The site on PurS, a subunit of phosphoribosylformylglycinamidine synthase from Alphaproteobacteria, posed a problem of mixed chemistry. An antibody Fv had to cover a strand and an adjoining helix where acidic and basic side chains lay among small hydrophobic patches. Structures and outcomes alike came from computational prediction, and nothing was measured.

Target sequence: MNYKIEICVKLKNDVLDPQGKAIQKAAYSMGLKNISEINQGKFFEIVIRNANNLDKAKKLASELADKLLVNKIIENYEIASVKKI

Starting Fv: VH: EVQLVESGGGLVQPGGSLRLSCVASGLSLEDAAASWVRQAPGKGLEWVSAIRAYRDSTYYSDSVKGRFTISRDSSMNTLYLQMDSLRVEDTAVYFCARFGWEETEDELTLIRGFAYWGQGTLVTVSS VL: QSVVTQPPSVSAAPGQKVTISCSGGSFNIGRNYVSWYQQLPGTAPKLLIYDNNKRPSGIPDRFSGSKSGTSATLDITGLQTGDEADYYCGTYDSSTDGWVFGGGTKLTVL

Here is the predicted structure of the unmutated complex.
Amino acid sequence: MNYKIEICVKLKNDVLDPQGKAIQKAAYSMGLKNISEINQGKFFEIVIRNANNLDKAKKLASELADKLLVNKIIENYEIASVKKI
Amino acid sequence: EVQLVESGGGLVQPGGSLRLSCVASGLSLEDAAASWVRQAPGKGLEWVSAIRAYRDSTYYSDSVKGRFTISRDSSMNTLYLQMDSLRVEDTAVYFCARFGWEETEDELTLIRGFAYWGQGTLVTVSS
Amino acid sequence: QSVVTQPPSVSAAPGQKVTISCSGGSFNIGRNYVSWYQQLPGTAPKLLIYDNNKRPSGIPDRFSGSKSGTSATLDITGLQTGDEADYYCGTYDSSTDGWVFGGGTKLTVL
């Protein structure tokens, strides 16, 4: 069975986000002066084929995130959903 | 079905140590955030410590940093709280709590809140 | 004293509506999901609302949540005497990397 998995990845709170700061500065320059902060992250939609069930698909997604999607020094991740497709 | 059972509470003198355990059944403690939450007699809920899903990243309230250590043993499906240098103000009921999953036939969705709670274990710190 | 505040008490008659507020800041309620908990006397807390406005299975729809800016609210309609309890909001605080509960609100059903 095939599953779609949503994974959110964000920088740890104590890690600098220079791209978010650059976007905030650009927004301020465009006149959007009430935006005090912009922080960005990564979002992954993953299709897993031939998993046995929702829990197995979730476990495979966590292994993928740990090994490839997430820099464990500077980032945290969260599996938000697992959906049979 | 799903059950969280705390143990290890008791009477201890200031400066002493206790180790709390929370044994889970019907769910894994690895796949969602798990936490200790305490409630002093007649007071509100106070978050104490948490451990992230899938990782050994740990978090502590300022009131317990350096004195308490949270850990998880996935093979025993057990959450621990090692409490050292105990103070009178640590007197409380200590709950084990964790995030949950909404499940339908075709979907799991993370619940970003403490969906499961134990009944608590009392820690009394008194001379 | 919590950085997330709630009124210490609220009251209303059976059948009426009550609103419980939860006020915080940009590093907690402002950027993180809010959850709500009911604690009946002598029991463990029970999750009522998660992700600001979602009900877990088994929670009746007379409980609803919302969030705007750095504030959240829990609405309870059709009040019953069994709703008399303490209510807490909770959220993650990005500035401390920790969880925080509101100070709690005692609901009295008159």
């Amino acid at each position: 069975m095939n599953y779609k998995i949503e994974i959110c990845v964000k920088l740890k709170n104590d890690v600098l986000d220079p791209q978010g700061k650059a976007i905030q500065k650009a927004a301020y320059s465009m006149g959007l002066k009430n935006i005090s902060e912009i922080n960005q992250g990564k979002f992954f939609e993953i299709v897993i084929r031939n998993a046995n069930n929702l829990d197995k698909a979730k476990k495979l997604a966590s292994e993928l995130a740990d090994k490839l999607l997430v820099n464990k020094i500077i980032e945290n991740y969260e599996i938000a959903s697992v959906k049979k497709i | 079905e799903v059950q969280l059972v705390e143990s290890g509470g008791g009477l201890v003198q200031p400066g002493g140590s206790l180790r709390l355990s929370c044994v889970a059944s019907g769910l894994s403690l690895e796949d969602a955030a798990a936490s200790w939450v305490r409630q002093a007699p007649g007071k509100g809920l106070e978050w104490v410590s948490a451990i992230r899903a899938y990782r050994d990243s740990t978090y502590y309230s300022d009131s317990v940093k350096g004195r308490f250590t949270i850990s998880r043993d996935s093979s025993m499906n057990t959450l621990y709280l090692q409490m050292d240098s105990l103070r009178v103000e640590d007197t409380a009921v200590y709950f084990c709590a964790r995030f949950g999953w909404e499940e339908t036939e075709d979907e799991l969705t993370l619940i970003r809140g403490f969906a499961y709670w134990g009944q608590g274990t009392l820690v009394t710190v008194s001379s | 004293q919590s950085v997330v505040t709630q009124p210490p008490s609220v009251s209303a008659a059976p059948g009426q509506k009550v609103t419980i507020s939860c006020s915080g800041g940009s590093f907690n309620i402002g950027r993180n999901y809010v959850s709500w908990y009911q604690q009946l006397p002598g029991t463990a807390p029970k999750l009522l609302i998660y992700d600001n406005n979602k009900r877990p299975s088994g929670i009746p729809d007379r409980f609803s949540g919302s969030k705007s800016g750095t504030s959240a609210t829990l609405d309870i309609t059709g009040l019953q005497t069994g709703d008399e309890a303490d209510y807490y909001c909770g959220t993650y605080d990005s500035s401390t990397d920790g969880w925080v509960f509101g100070g709690g609100t005692k609901l009295t059903v008159l």

Numbering is sequential along each chain. Binder residues are marked HC (heavy chain) or LC (light chain), and all others are the target's. Each mutant was built on and compared with the working design, initially the starting Fv, and its substitutions were carried forward only where stated.

With methionine in place of HC Arg112 (CDR-H3) and tyrosine in place of LC Asp97 (CDR-L3), predicted binding was weaker. The arginine had formed a salt bridge with Glu78, and the aspartate had rested against Asn13. The mutant had no reliable pose, but losing the charge pair was a plausible cost.

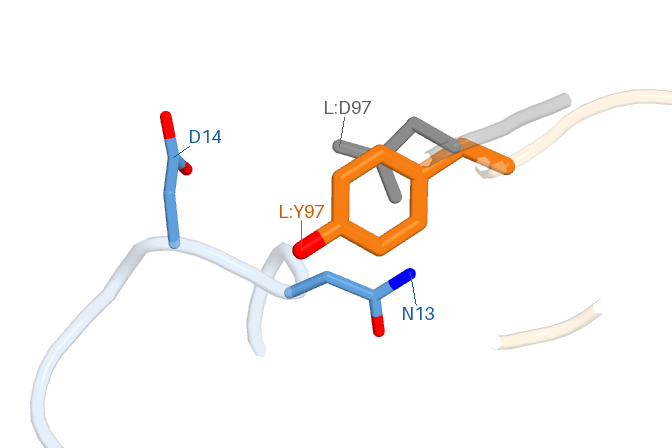
Tyrosine in place of LC Asp97 near Asn13 and Asp14, with the old side chain gray, the new one orange and target residues blue. These views use one predicted model apiece and draw its polar contacts as dashes; the discussion ignores those that don't recur across predictions.

Isoleucine in place of HC Arg52 and aspartate in place of HC Arg55, both in CDR-H2, left predicted binding about level. Isoleucine kept the packing on Asn76. Aspartate gave up a salt bridge to Asp66 and contacts with Lys72 and Tyr77, but paired with Lys12, perhaps an even trade.

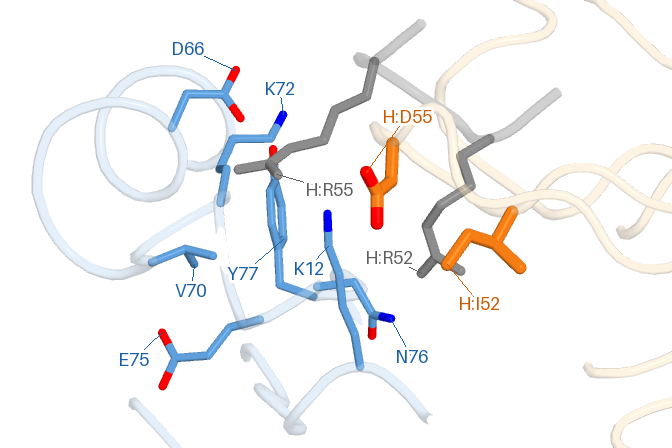
Isoleucine at HC 52 and aspartate at HC 55, with Lys12, Asp66 and Asn76.

Aspartate in place of HC Ser57 (CDR-H2), with arginine in place of LC Ser94 (CDR-L3), made predicted binding stronger. The aspartate bridged to Lys12 from a previously idle position. The arginine kept serine's backbone hydrogen bond to Asn13, adding another hydrogen bond there and a salt bridge to Glu37. Although HC Arg55 lost Asp66, the new charge pairs probably outweighed that. This became the working design.

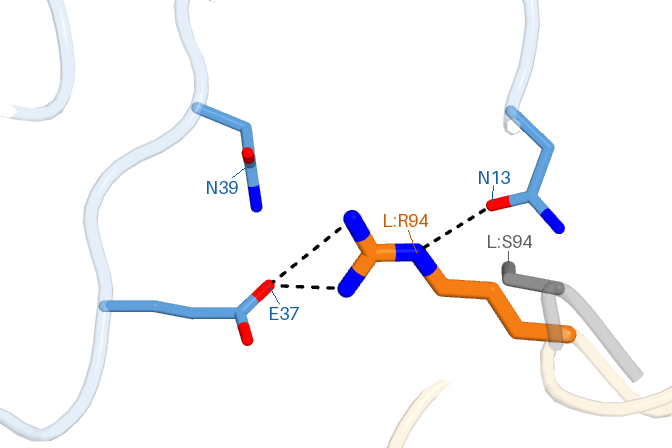
Arginine in place of LC Ser94, with Asn13, Glu37 and Asn39.

A mutant with tyrosine in place of LC Arg31 (CDR-L1) and isoleucine in place of LC Asp97 scored below the working design. Tyrosine only grazed Asn39, where arginine had paired with Glu37. Isoleucine still lay against Asn13, but LC Arg94 lost its hydrogen bonds to that residue. Either polar loss could have mattered.

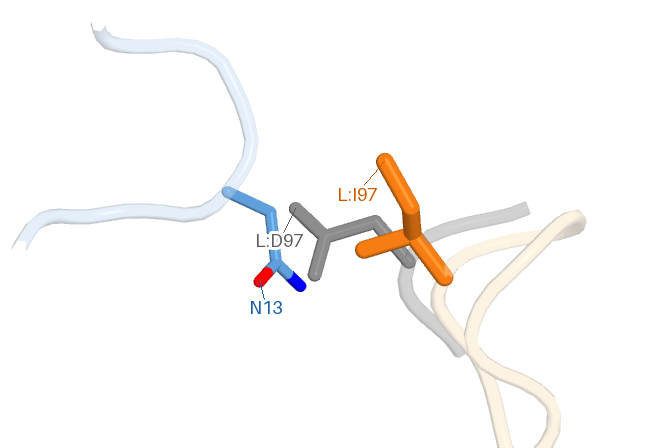
Isoleucine in place of LC Asp97, beside Asn13.

Serine in place of HC Arg55 and leucine in place of LC Arg94 weakened predicted binding. Short serine only brushed Lys72, whereas arginine had touched Tyr77 and hydrogen-bonded to Asn76 and the backbone of Lys72 and Glu75. Leucine kept the backbone bond to Asn13 but could not pair with Glu37.

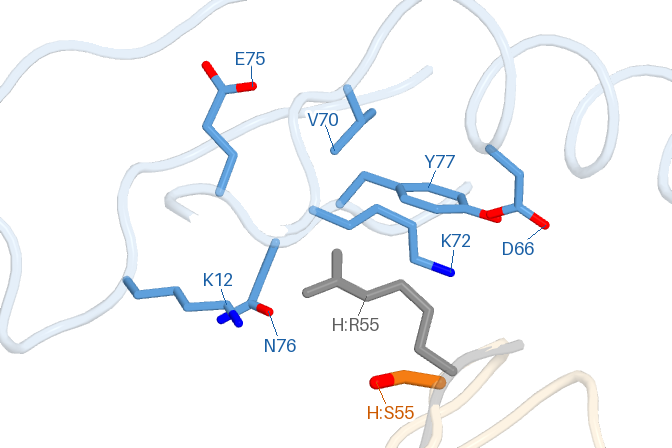
Serine in place of HC Arg55, with Lys72, Glu75, Asn76 and Tyr77.

Given asparagine in place of HC Arg52 and lysine in place of HC Leu110 (CDR-H3), the Fv scored far below the working design. Its pose was uncertain. The arginine had contacted Asn76, while the leucine had covered Glu78 and Ala80 and shared a backbone hydrogen bond with the latter. A charged side chain may have suited that strand surface poorly.

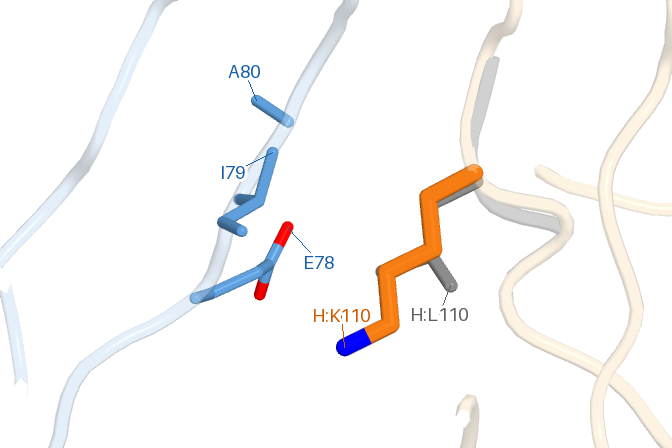
Lysine in place of HC Leu110, with Glu78, Ile79 and Ala80.

Glutamate in place of HC Asp106 and arginine in place of HC Thr109, both in CDR-H3, made little difference to predicted binding. Glutamate preserved the packing and backbone bond with Lys84, a bond that needs no particular side chain. Arginine skimmed Ala80 and Ser81, much as threonine had skimmed Ala80.

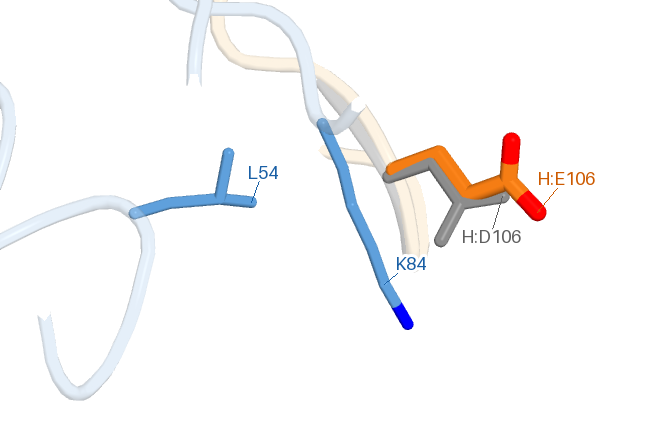
Glutamate in place of HC Asp106, with Leu54 and Lys84.

Asparagine in place of HC Arg52, paired with glutamine in place of LC Arg94, gave weaker predicted binding. Asparagine hardly reached Asn76. Neutral glutamine kept a hydrogen bond to Asn13 but lost the backbone bond and the Glu37 salt bridge.

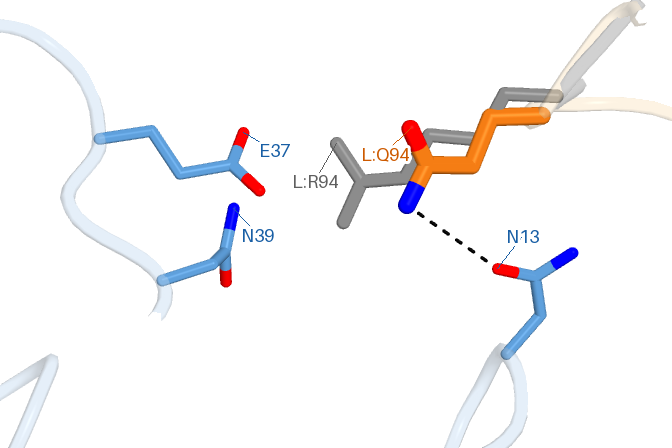
Glutamine in place of LC Arg94, with Asn13, Glu37 and Asn39.

With glutamate in place of HC Asp31 (CDR-H1) and threonine in place of HC Arg52, predicted binding was much weaker. The original residues had paired with Lys58 and leaned on Asn76, respectively. Glutamate retained the charge, so small polar threonine was a suspect, but no dependable pose emerged to settle it.

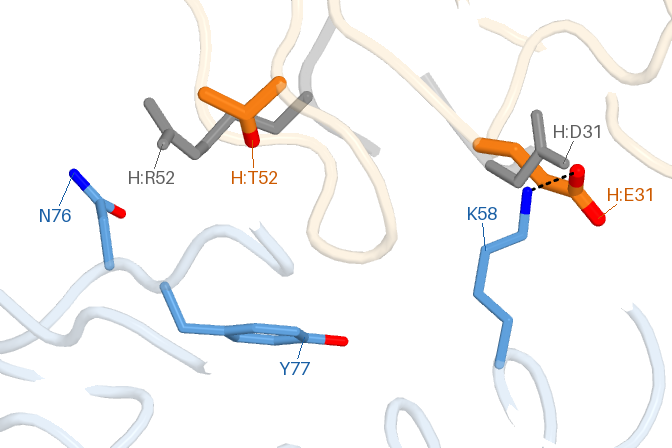
Glutamate at HC 31 and threonine at HC 52, with Lys58, Asn76 and Tyr77.

Asparagine in place of HC Tyr54 (CDR-H2) and aspartate in place of HC Thr109 scored far below the working design. The model could not place this mutant confidently. Threonine had been peripheral, but the tyrosine ring had spanned Ser62, Tyr77 and Ile79, a surface asparagine was probably too small to cover.

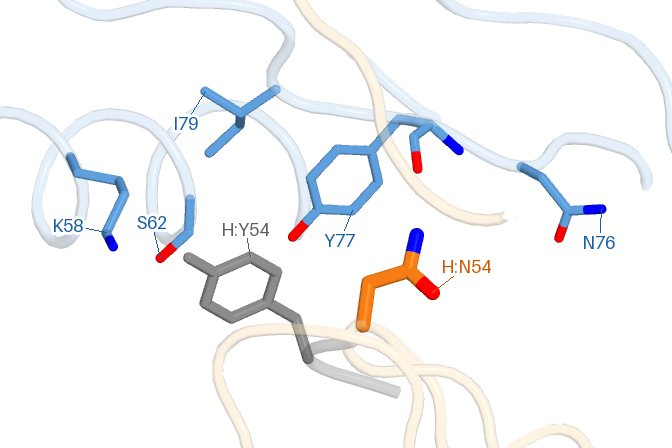
Asparagine in place of HC Tyr54, laid onto the earlier design's pose, with Ser62, Tyr77 and Ile79.

Isoleucine in place of HC Thr109 and tyrosine in place of HC Arg112 left predicted binding far weaker. No trustworthy pose resulted. As with methionine earlier, an uncharged residue at HC 112 could not form the Glu78 salt bridge, which seemed the likelier cause.

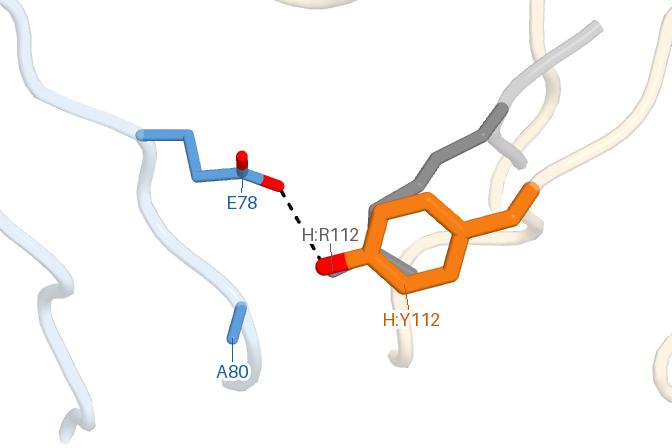
Tyrosine in place of HC Arg112, with Glu78 and Ala80.

Isoleucine in place of HC Tyr59 (CDR-H2) and serine in place of HC Thr109 scored about the same as the working design. A faint contact with Asn76 disappeared, and serine stayed at the fringe of Ala80 and Ser81. Neither position appeared to bear much load.

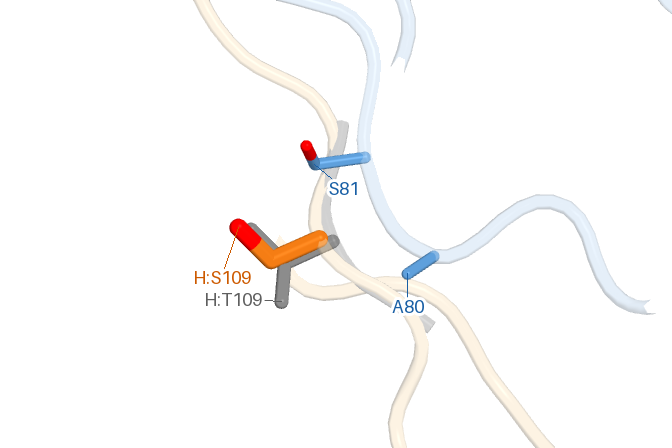
Serine in place of HC Thr109, beside Ala80 and Ser81.

Predicted binding weakened with glycine in place of HC Glu107 (CDR-H3) and tyrosine in place of LC Arg94. The pose was unresolved. Glycine had no side chain to rest on Lys83 as glutamate had, and tyrosine lacked the charge to partner Glu37.

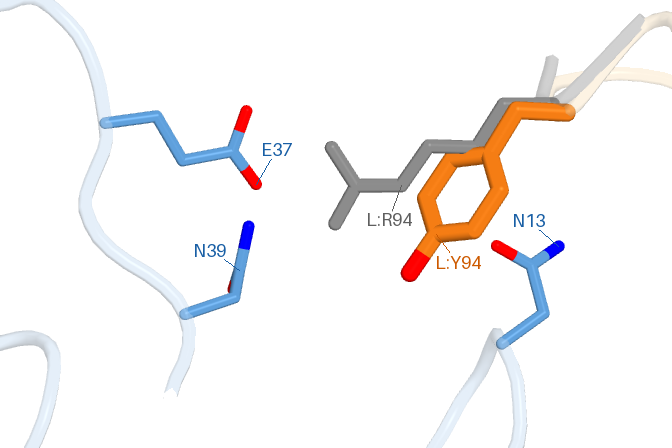
Tyrosine in place of LC Arg94, with Asn13, Glu37 and Asn39.

Tryptophan in place of HC Glu105 (CDR-H3), with serine in place of LC Arg94, scored far below the working design. The glutamate had only grazed Leu54, and serine could not supply the Glu37 salt bridge. The starting Fv had docked with that serine, however, so the old contacts did not fully explain why this mutant lacked a credible pose.

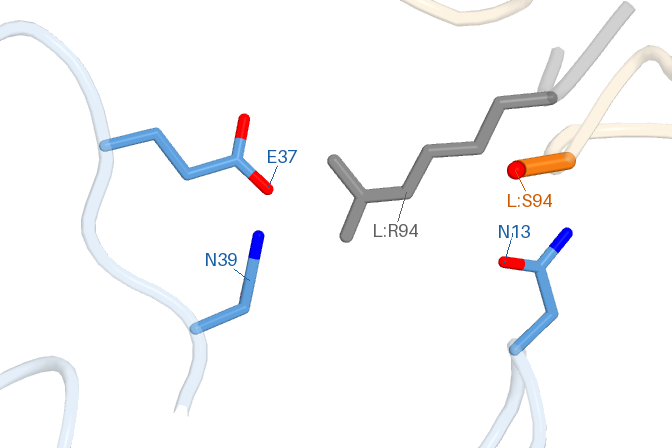
Serine in place of LC Arg94, with Asn13, Glu37 and Asn39.

Tryptophan in place of HC Leu108 (CDR-H3) and isoleucine in place of HC Thr109 scored above the working design and replaced it. Leucine had contacted Leu54 and Lys58. The larger indole spread over Tyr3, Leu54, Val82 and Lys84, keeping the backbone bond to Val82, while isoleucine remained marginal. Broader hydrophobic packing was a likely contributor, although HC Glu30 also gained a salt bridge to Lys59.

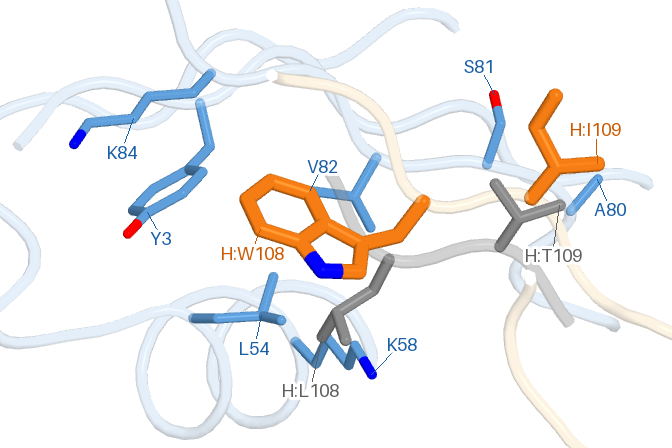
Tryptophan at HC 108 and isoleucine at HC 109, with Tyr3, Leu54, Val82 and Lys84.

With glutamine in place of HC Arg55 and lysine in place of HC Arg112, predicted binding was stronger. Lysine preserved the Glu78 salt bridge. Arginine at HC 55 had sat near the like-charged Lys12, whereas neutral glutamine hydrogen-bonded to Asn76 and the Tyr77 backbone. HC Asp57 regained its Lys12 pairing and bonded to Asn76, although HC Glu30 lost Lys59. Relieved repulsion and new hydrogen bonds may have helped together. Both substitutions entered the working design.

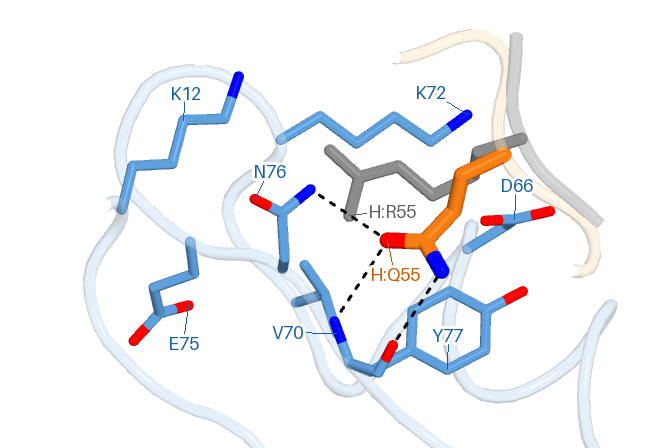
Glutamine in place of HC Arg55, with Lys12, Asn76 and Tyr77.

Serine in place of HC Tyr54 and lysine in place of LC Arg31 made predicted binding much weaker. Lysine still paired with Glu37. Serine lost the ring's packing on Lys58, Ser62 and Ile79, making only glancing contacts, and HC Gln55 and HC Asp57 lost their bonds to Asn76. The ring had probably steadied the whole loop.

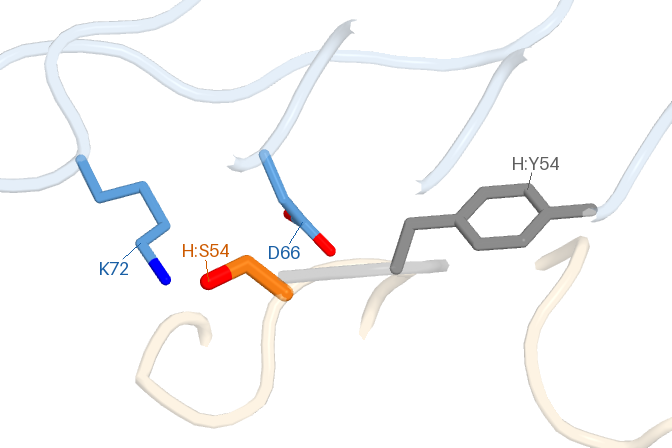
Serine in place of HC Tyr54 near Asp66 and Lys72, with the old binder laid onto the new pose.

The best design overall carried HC Gln55, HC Asp57, HC Trp108, HC Ile109, HC Lys112 and LC Arg94. It scored far above the starting Fv, and its predicted interface was of moderate confidence.

Final Fv: VH: EVQLVESGGGLVQPGGSLRLSCVASGLSLEDAAASWVRQAPGKGLEWVSAIRAYQDDTYYSDSVKGRFTISRDSSMNTLYLQMDSLRVEDTAVYFCARFGWEETEDEWILIKGFAYWGQGTLVTVSS VL: QSVVTQPPSVSAAPGQKVTISCSGGSFNIGRNYVSWYQQLPGTAPKLLIYDNNKRPSGIPDRFSGSKSGTSATLDITGLQTGDEADYYCGTYDRSTDGWVFGGGTKLTVL

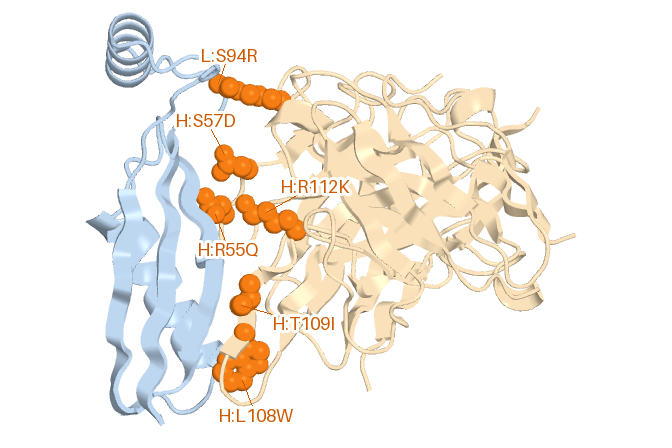
The final complex, with the target pale blue, the binder pale orange and side chains that differ from the start as orange spheres.

Because substitutions came in pairs, individual contributions remained inferences. The predictions favored backbone hydrogen bonds from HC 106, 108 and 110 to the target's strand, with large nonpolar side chains alongside: tryptophan at HC 108, leucine at HC 110, and HC Tyr54 and HC Trp101 over Lys58 and Ile79. Around this core they favored positive charges at HC 112 for Glu78 and at LC 31 and 94 for Glu37, aspartates at HC 57 for Lys12 and HC 31 for Lys58, and glutamine at HC 55 for Asn76. HC 109 accepted varied side chains. The changes to avoid, on these predictions, were small polar residues at HC 52 or 54 and loss of the positive charges facing Glu37 and Glu78.